Q: An exposed phenylalanine stands out on this target's surface. What is the protein, and how does the binder meet it?

The target sequence: MHRRKPLYEHVVDDITASIRVGTLKPGDKLPSIAQLVEQYGISHTMIKFALRILGERGLIETHQGKGSYVAERPQ

The starting minibinder, 77 residues long: HNPAELLSDDKVKDFKKTIKRDLREMKEKGASDEALAAFFEQVVAIIVFLAKATGNYEKAFKLYQEVVQIFIDFAKQ

The predicted pose of the binder on its target:
């Protein structure tokens, strides 16, 4: 049986691709969690987890009270 | 990056809080039983990921049990 990937993975993959191709540039602010929930039509749980994965991979940096930003450069 | 942080106590508490928020919003919008089941399946997928990524299957299973209880408690409101 062909496995469908979880919804949070779709978000991770979409944002990762946008960073790779340069649509999202270092230092760019990502939409808020509420905006991402609305844009993707999925739960806060899925969006927050996707952002955590992107942060763990060093693709974004989250600043409490200010939002999430594309990482400037891995060092 | 430290994979064990994915199951830190703070992250687990926030995860459960966010699930409760999503459930409350789904109820307010009249979500179907099918939508609730799909949400549960997606939450379980996260827990499976956490188990594999951290290797801490005991803590992941405890989280699963707590999440199941959240859904049970919600269904009884």
């Amino acid at each position: 049986m062909h496995r469908r990937k979880p919804l949070y993975e779709h978000v991770v993959d979409d944002i990762t691709a946008s960073i790779r191709v340069g649509t999202l540039k270092p230092g760019d602010k990502l939409p808020s969690i509420a905006q991402l929930v609305e844009q993707y039509g999925i739960s806060h749980t899925m969006i927050k987890f996707a952002l955590r994965i992107l942060g763990e991979r060093g693709l974004i940096e989250t600043h409490q009270g200010k939002g999430s930003y594309v990482a400037e450069r891995p060092q | 990056h430290n994979p064990a942080e994915l199951l830190s106590d703070d992250k687990v508490k926030d995860f459960k809080k966010t699930i409760k928020r999503d459930l409350r919003e789904m109820k307010e919008k009249g979500a179907s039983d099918e939508a609730l089941a799909a949400f549960f399946e997606q939450v379980v997928a996260i827990i499976v990921f956490l188990a594999k990524a951290t290797g801490n299957y005991e803590k992941a299973f405890k989280l699963y049990q707590e999440v199941v209880q959240i859904f049970i408690d919600f269904a009884k409101q």

A: The target is MngR, the mannosyl-D-glycerate transport/metabolism system repressor from Micromonospora, possibly just one domain of it. Every structure and binding outcome here is computed, and none is measured.

The target's Phe49 forms a hydrophobic patch with Tyr8, Met46 and Ile53, which the binder's third helix covers. The binder's second helix lies along a more polar stretch of the target, made of Ser43, His44, Thr45 and Lys48, and its first helix reaches target Arg52 and Glu56. The binder has a Phe49 too. Each variant is built on the best design so far, the baseline, and all substitutions are in the binder.

Q: Does asparagine in place of Phe39, with lysine in place of Phe49, weaken or strengthen the binder's grip?

A: It greatly weakens the predicted grip. In the baseline's third helix, Phe39 rests on target Ser43 and Thr45, and binder Phe49 on target Tyr8, Phe49 and Ile53. The variant has no reliable pose, plausibly because polar side chains cannot replace those broad aromatic surfaces.

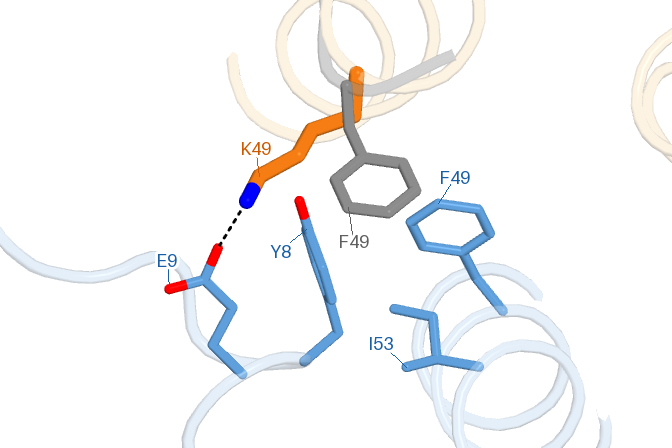
Lysine (orange) in place of binder Phe49 (gray), with target Tyr8, Glu9, Phe49 and Ile53 in blue. Throughout, dashed lines are the polar contacts of just the one model drawn; the description keeps to bonds found in a majority of the models.

Q: Would I regret ordering arginine in place of Gln42 and valine in place of Leu50?

A: Probably; predicted binding gets far worse. Gln42 hydrogen-bonds to the backbone of target Leu7 and lies against Met46, while Leu50 touches target Phe49. No dependable complex emerges. Arginine may be too long for its niche, or valine too short to reach the ring.

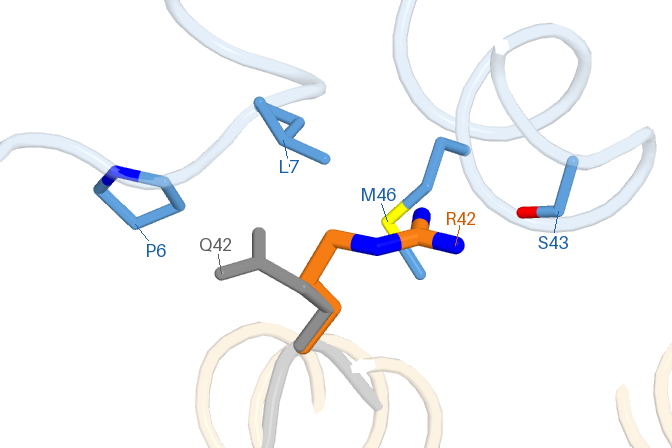
Arginine in place of Gln42, overlaid on the baseline pose beside target Pro6, Leu7, Ser43 and Met46.

Q: Do tyrosines in place of Glu5 and Phe15, with asparagine in place of Ile19, give stronger binding than the baseline?

A: No, modelled binding weakens sharply, and the pose is uncertain. Glu5 only grazes target Arg52, but Phe15 and Ile19 in the second helix both meet target Thr45. Added polarity may disturb the packing around that threonine.

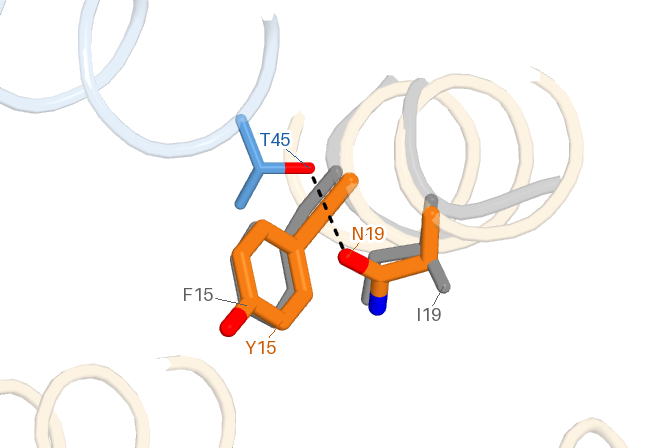
Tyrosine in place of Phe15 and asparagine in place of Ile19, near target Thr45.

Q: Does the grip tighten or loosen with aspartate in place of Thr18 and tyrosine in place of Phe49?

A: It loosens in the prediction. Asp18 forms a salt bridge with target Lys48 where threonine has a hydrogen bond, but it drops the contact with target His44. Binder Asp14 loses its own bridge to that lysine, so the new pair seems merely to replace an old one. Tyr49 also loses target Tyr8, and binder Leu6 loses its backbone hydrogen bond to target Arg52.

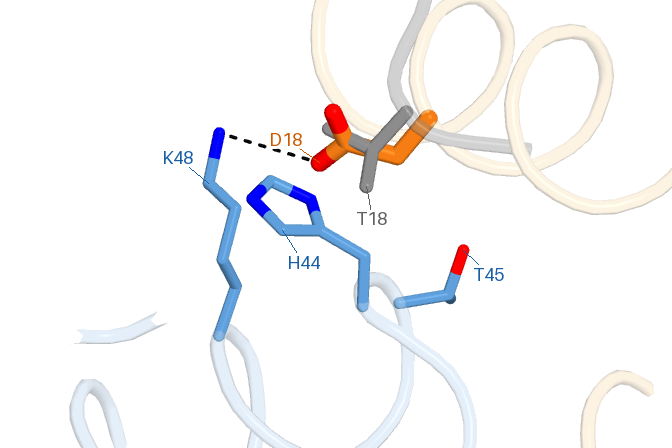
Aspartate in place of Thr18, with target His44, Thr45 and Lys48.

Q: Is isoleucine in place of Phe49, with phenylalanine in place of Leu50, an order I'd regret?

A: Probably; computed binding is much worse. Phe50 keeps the contact with target Phe49, but Ile49 no longer reaches target Ile53. Binder His1 and Leu6 leave target Glu56, and Gln42 loses its hydrogen bond to target Leu7. Moving the ring one position along may shift how the whole binder sits.

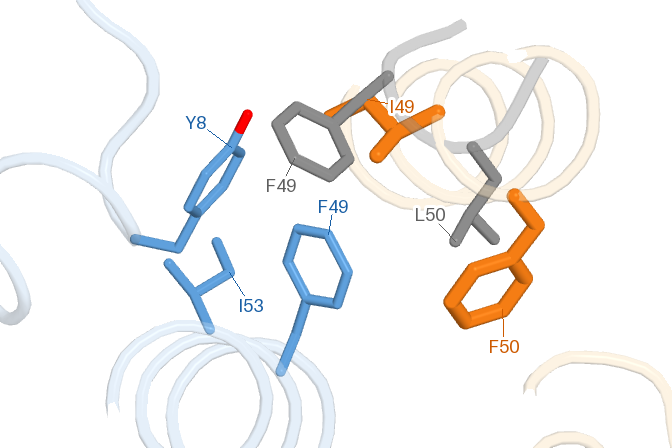
Isoleucine in place of binder Phe49 and phenylalanine in place of Leu50, with target Tyr8, Phe49 and Ile53.

Q: Does binding beat the baseline with glutamine in place of Asp22, glycine in place of Glu25 and leucine in place of Ile46?

A: No, it is predicted to be far weaker, with no settled pose. Asp22 hydrogen-bonds to the backbone and side chains of target His44 and Thr45, at the start of a helix, where exposed amide groups suit a negative charge. Neutral, longer glutamine probably fits poorly. However, glycine can destabilize the binder's helix, and leucine reshapes the contact with target Tyr8, Met46 and Phe49, so the cause is not isolated.

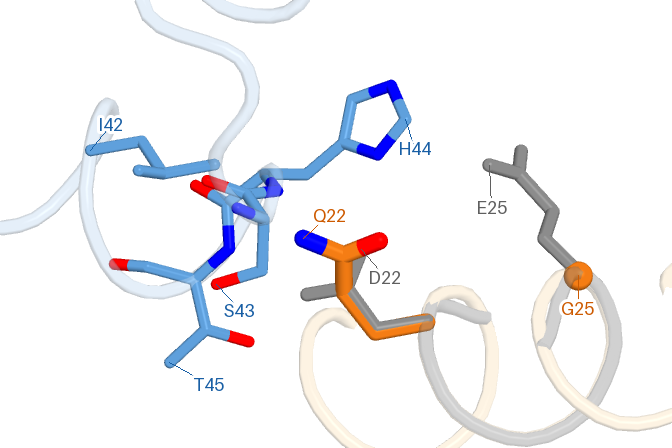
Glutamine in place of Asp22 and glycine in place of Glu25, overlaid on the baseline pose near target Ser43, His44 and Thr45.

Q: What happens to the grip with threonine in place of Ile19 and alanine in place of Val43?

A: It weakens greatly in the model, which cannot place the binder reliably. Ile19 bonds to target Thr45 through its backbone, and Val43 only brushes target Thr45 and Met46. Those contacts explain little; the smaller side chains may loosen the packing between the binder's own helices.

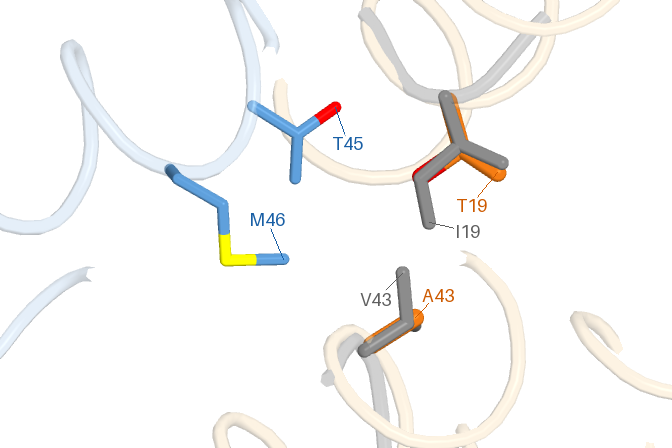
Alanine in place of Val43 and threonine in place of Ile19, with target Thr45 and Met46.

Q: Would I regret glutamate in place of Lys11, glutamine in place of Thr18 and leucine in place of Asp22?

A: Probably; expected binding falls steeply, and no clear pose remains. In the baseline, Lys11 lies against target Arg52 and Thr18 hydrogen-bonds to target Lys48. Leucine's side chain cannot make Asp22's hydrogen bonds, a likely contributor among the three changes.

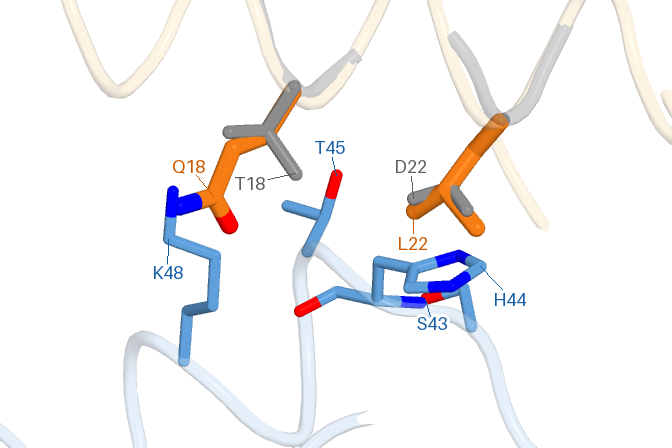
Leucine in place of Asp22 and glutamine in place of Thr18, overlaid on the baseline pose with target Ser43, His44, Thr45 and Lys48.

Q: Does tyrosine in place of Leu6, with tryptophan in place of Phe49, bring stronger binding?

A: No, predicted binding is much weaker. Tyr6 keeps the backbone bond to target Arg52 and adds a hydrogen bond to Glu56. Trp49 holds target Phe49 and Ile53 but loses Tyr8. The larger ring may fit badly, though these contacts hardly account for so large a drop.

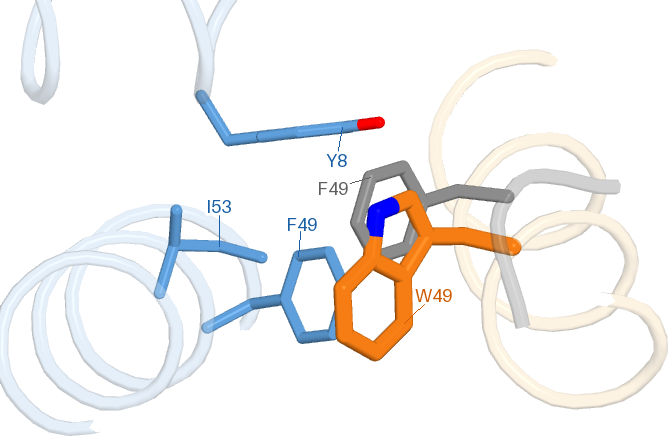
Tryptophan in place of binder Phe49, with target Tyr8, Phe49 and Ile53.

Q: Do glutamate in place of Arg21, valine in place of Leu36 and asparagine in place of Gln42 weaken or strengthen the grip?

A: They strengthen the predicted grip, and all three enter the baseline. Asn42 keeps glutamine's hydrogen bond to the target Leu7 backbone and its packing against Leu7 and Met46. Glu21 gives up arginine's contacts with target His44, and position 36 has no steady target contact either way. The shorter amide may be easier to hold still, and added negative charge may suit this basic target, but no single substitution can take the credit.

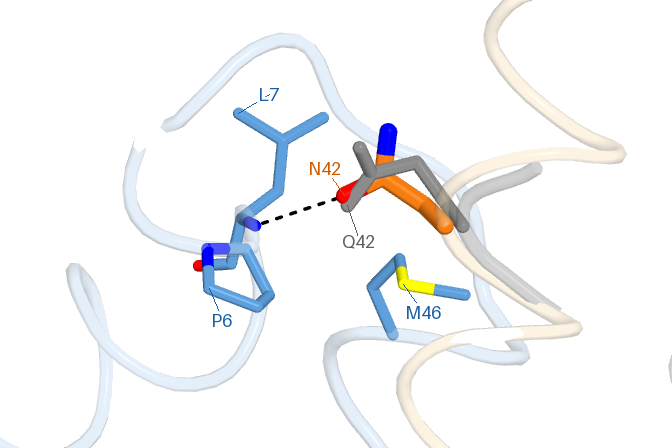
Asparagine in place of Gln42, with target Pro6, Leu7 and Met46.

Q: Would ordering alanine in place of Asp22 and leucine in place of Val43 be cause for regret?

A: Probably; modelled binding gets far worse, without a trustworthy pose. Alanine removes the carboxylate that holds target His44 and Thr45. Leucine may also crowd the spot where valine skims the target.

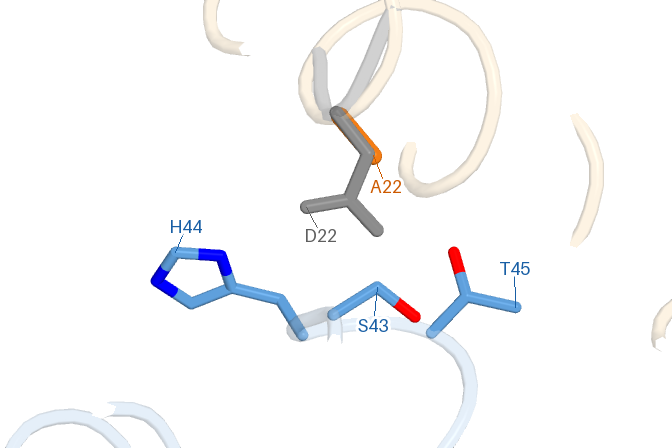
Alanine in place of Asp22, overlaid on the baseline pose with target Ser43, His44 and Thr45.

Q: Is binding stronger with alanine in place of Glu5, phenylalanine in place of Leu6 and glutamate in place of Ile46?

A: No, computed binding weakens severely, and the placement is unresolved. Glu5 has no lasting target contact, and Leu6 meets target Arg52 and Glu56. Ile46 nestles among target Tyr8, Met46 and Phe49, where burying a charge is probably costly.

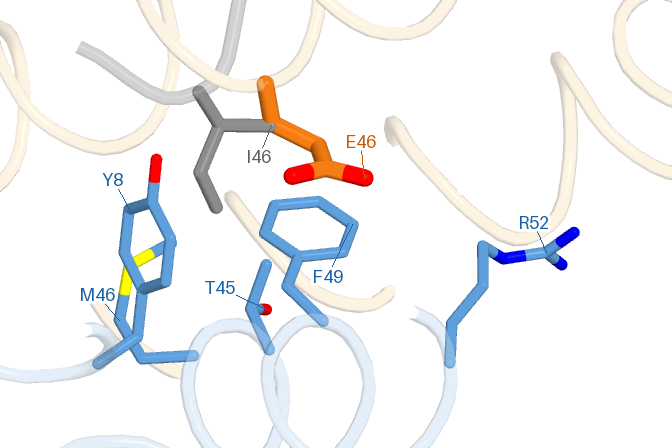
Glutamate in place of Ile46, with target Tyr8, Met46 and Phe49.

Q: Which way does the grip go with tyrosine in place of Leu7, serine in place of Asp14 and arginine in place of Glu25?

A: It is predicted to weaken greatly. Asp14's salt bridge to target Lys48 dwindles to a faint touch from serine. Arg25 gains a hydrogen bond and packing with target His44, and binder position 7 still has no steady contact. Losing two acidic groups near a basic surface may outweigh the new bond.

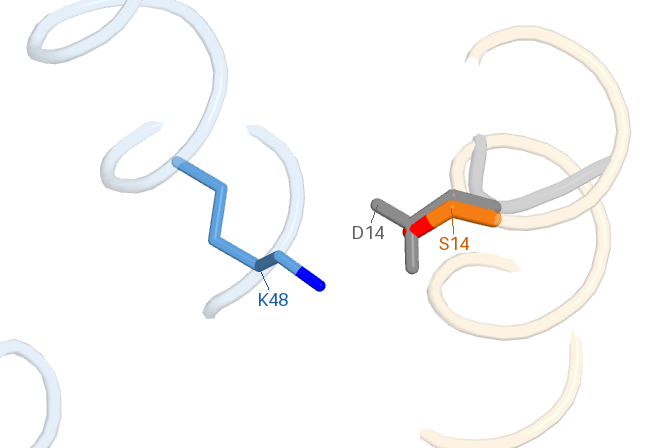
Serine in place of Asp14, beside target Lys48.

Q: Would I regret ordering arginine in place of Leu6 and tyrosine in place of Asp22?

A: Probably; predicted binding is far worse, with no convincing pose. Tyrosine seems too bulky for aspartate's seat against target Ser43, His44 and Thr45, and arginine could be repelled by target Arg52, which Leu6 contacts.

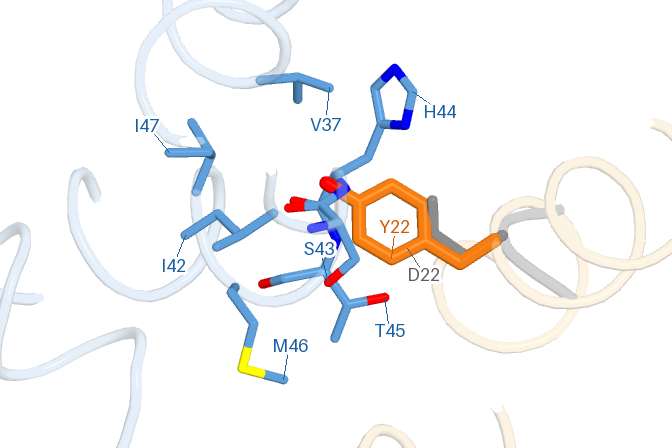
Tyrosine in place of Asp22, overlaid on the baseline pose around target Ser43, His44 and Thr45.

Q: Does tryptophan in place of Leu6, with arginine in place of Lys62, bind more strongly than the baseline?

A: Yes, stronger binding is predicted, and both substitutions carry forward. Leucine touches target Arg52 and Glu56, whereas Trp6 spreads over Phe49 and Ile53 as well. The backbone bond to Arg52 goes, as does a salt bridge from binder Glu41 to target Arg4. Arg62, in the fourth helix, makes no steady target contact, so wider coverage of the hydrophobic patch is the likelier explanation, though no variant separates the two.

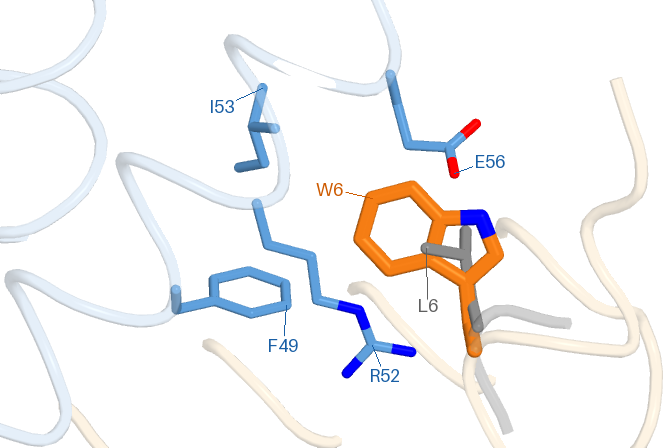
Tryptophan in place of Leu6, with target Phe49, Arg52, Ile53 and Glu56.

Q: Do tyrosine in place of His1, alanine in place of Ile46 and glutamate in place of Phe49 tighten or loosen the grip?

A: They loosen it greatly in the model. Tyr1 loses histidine's light touch on target Glu56, and Ala46 loses target Met46. Glu49 gains a salt bridge to target Arg57 but leaves target Phe49. Binder Trp6 slips off target Phe49 and Ile53, and binder Phe15 moves away from target Thr45. The new charge pair apparently cannot repay the lost packing.

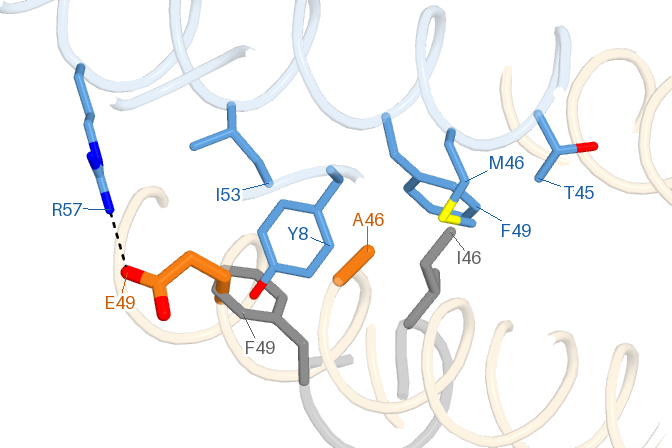
Alanine in place of Ile46 and glutamate in place of binder Phe49, with target Tyr8, Met46, Phe49, Ile53 and Arg57.

Q: Is aspartate in place of Glu25, with alanine in place of Glu34, something I'd regret?

A: Not really; expected binding is about the same, and the baseline stays. Either acid at position 25 just brushes target His44, and position 34 has no regular target contact.

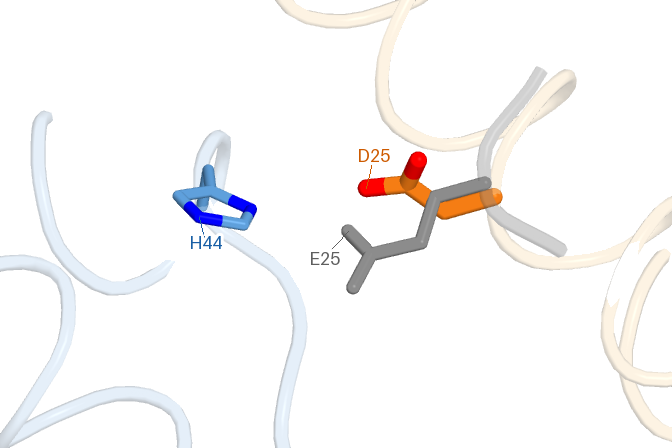
Aspartate in place of Glu25, near target His44.

Q: Which design comes out best overall?

A: The one carrying Trp6, Glu21, Val36, Asn42 and Arg62, which has a confidently modelled interface and is predicted to bind better than the start.

Its sequence: HNPAEWLSDDKVKDFKKTIKEDLREMKEKGASDEAVAAFFENVVAIIVFLAKATGNYEKAFRLYQEVVQIFIDFAKQ

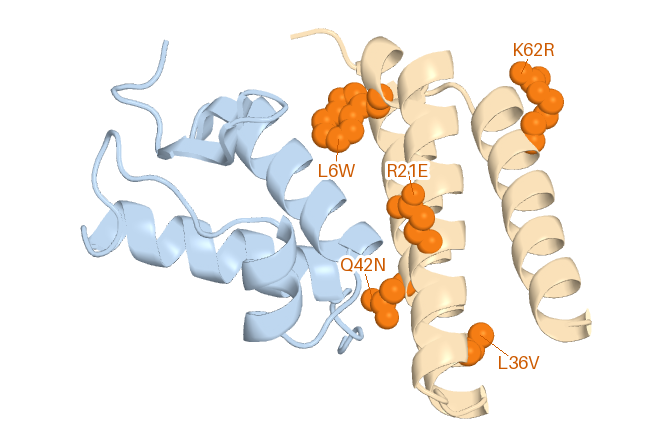
The final complex, with the target pale blue, the binder pale orange and side chains that differ from the start as orange spheres.

Q: What does this target want from a binder?

A: The predictions favor a short acidic side chain at binder position 22, against target His44 and Thr45, with Asp14 and Thr18 engaging target Lys48. They favor hydrophobic cover from binder Phe39, Ile46, Phe49 and Leu50 around target Met46 and Phe49, extended by a broad ring such as Trp6. An amide at position 42 suits the backbone of target Leu7.

They disfavor variants that replace Asp22, put charge on the hydrophobic patch, reshape binder Phe49 or make Ile19 polar, and a new hydrogen bond or salt bridge is no guarantee of a predicted gain. Since every variant combines substitutions, each preference for a single position remains an inference.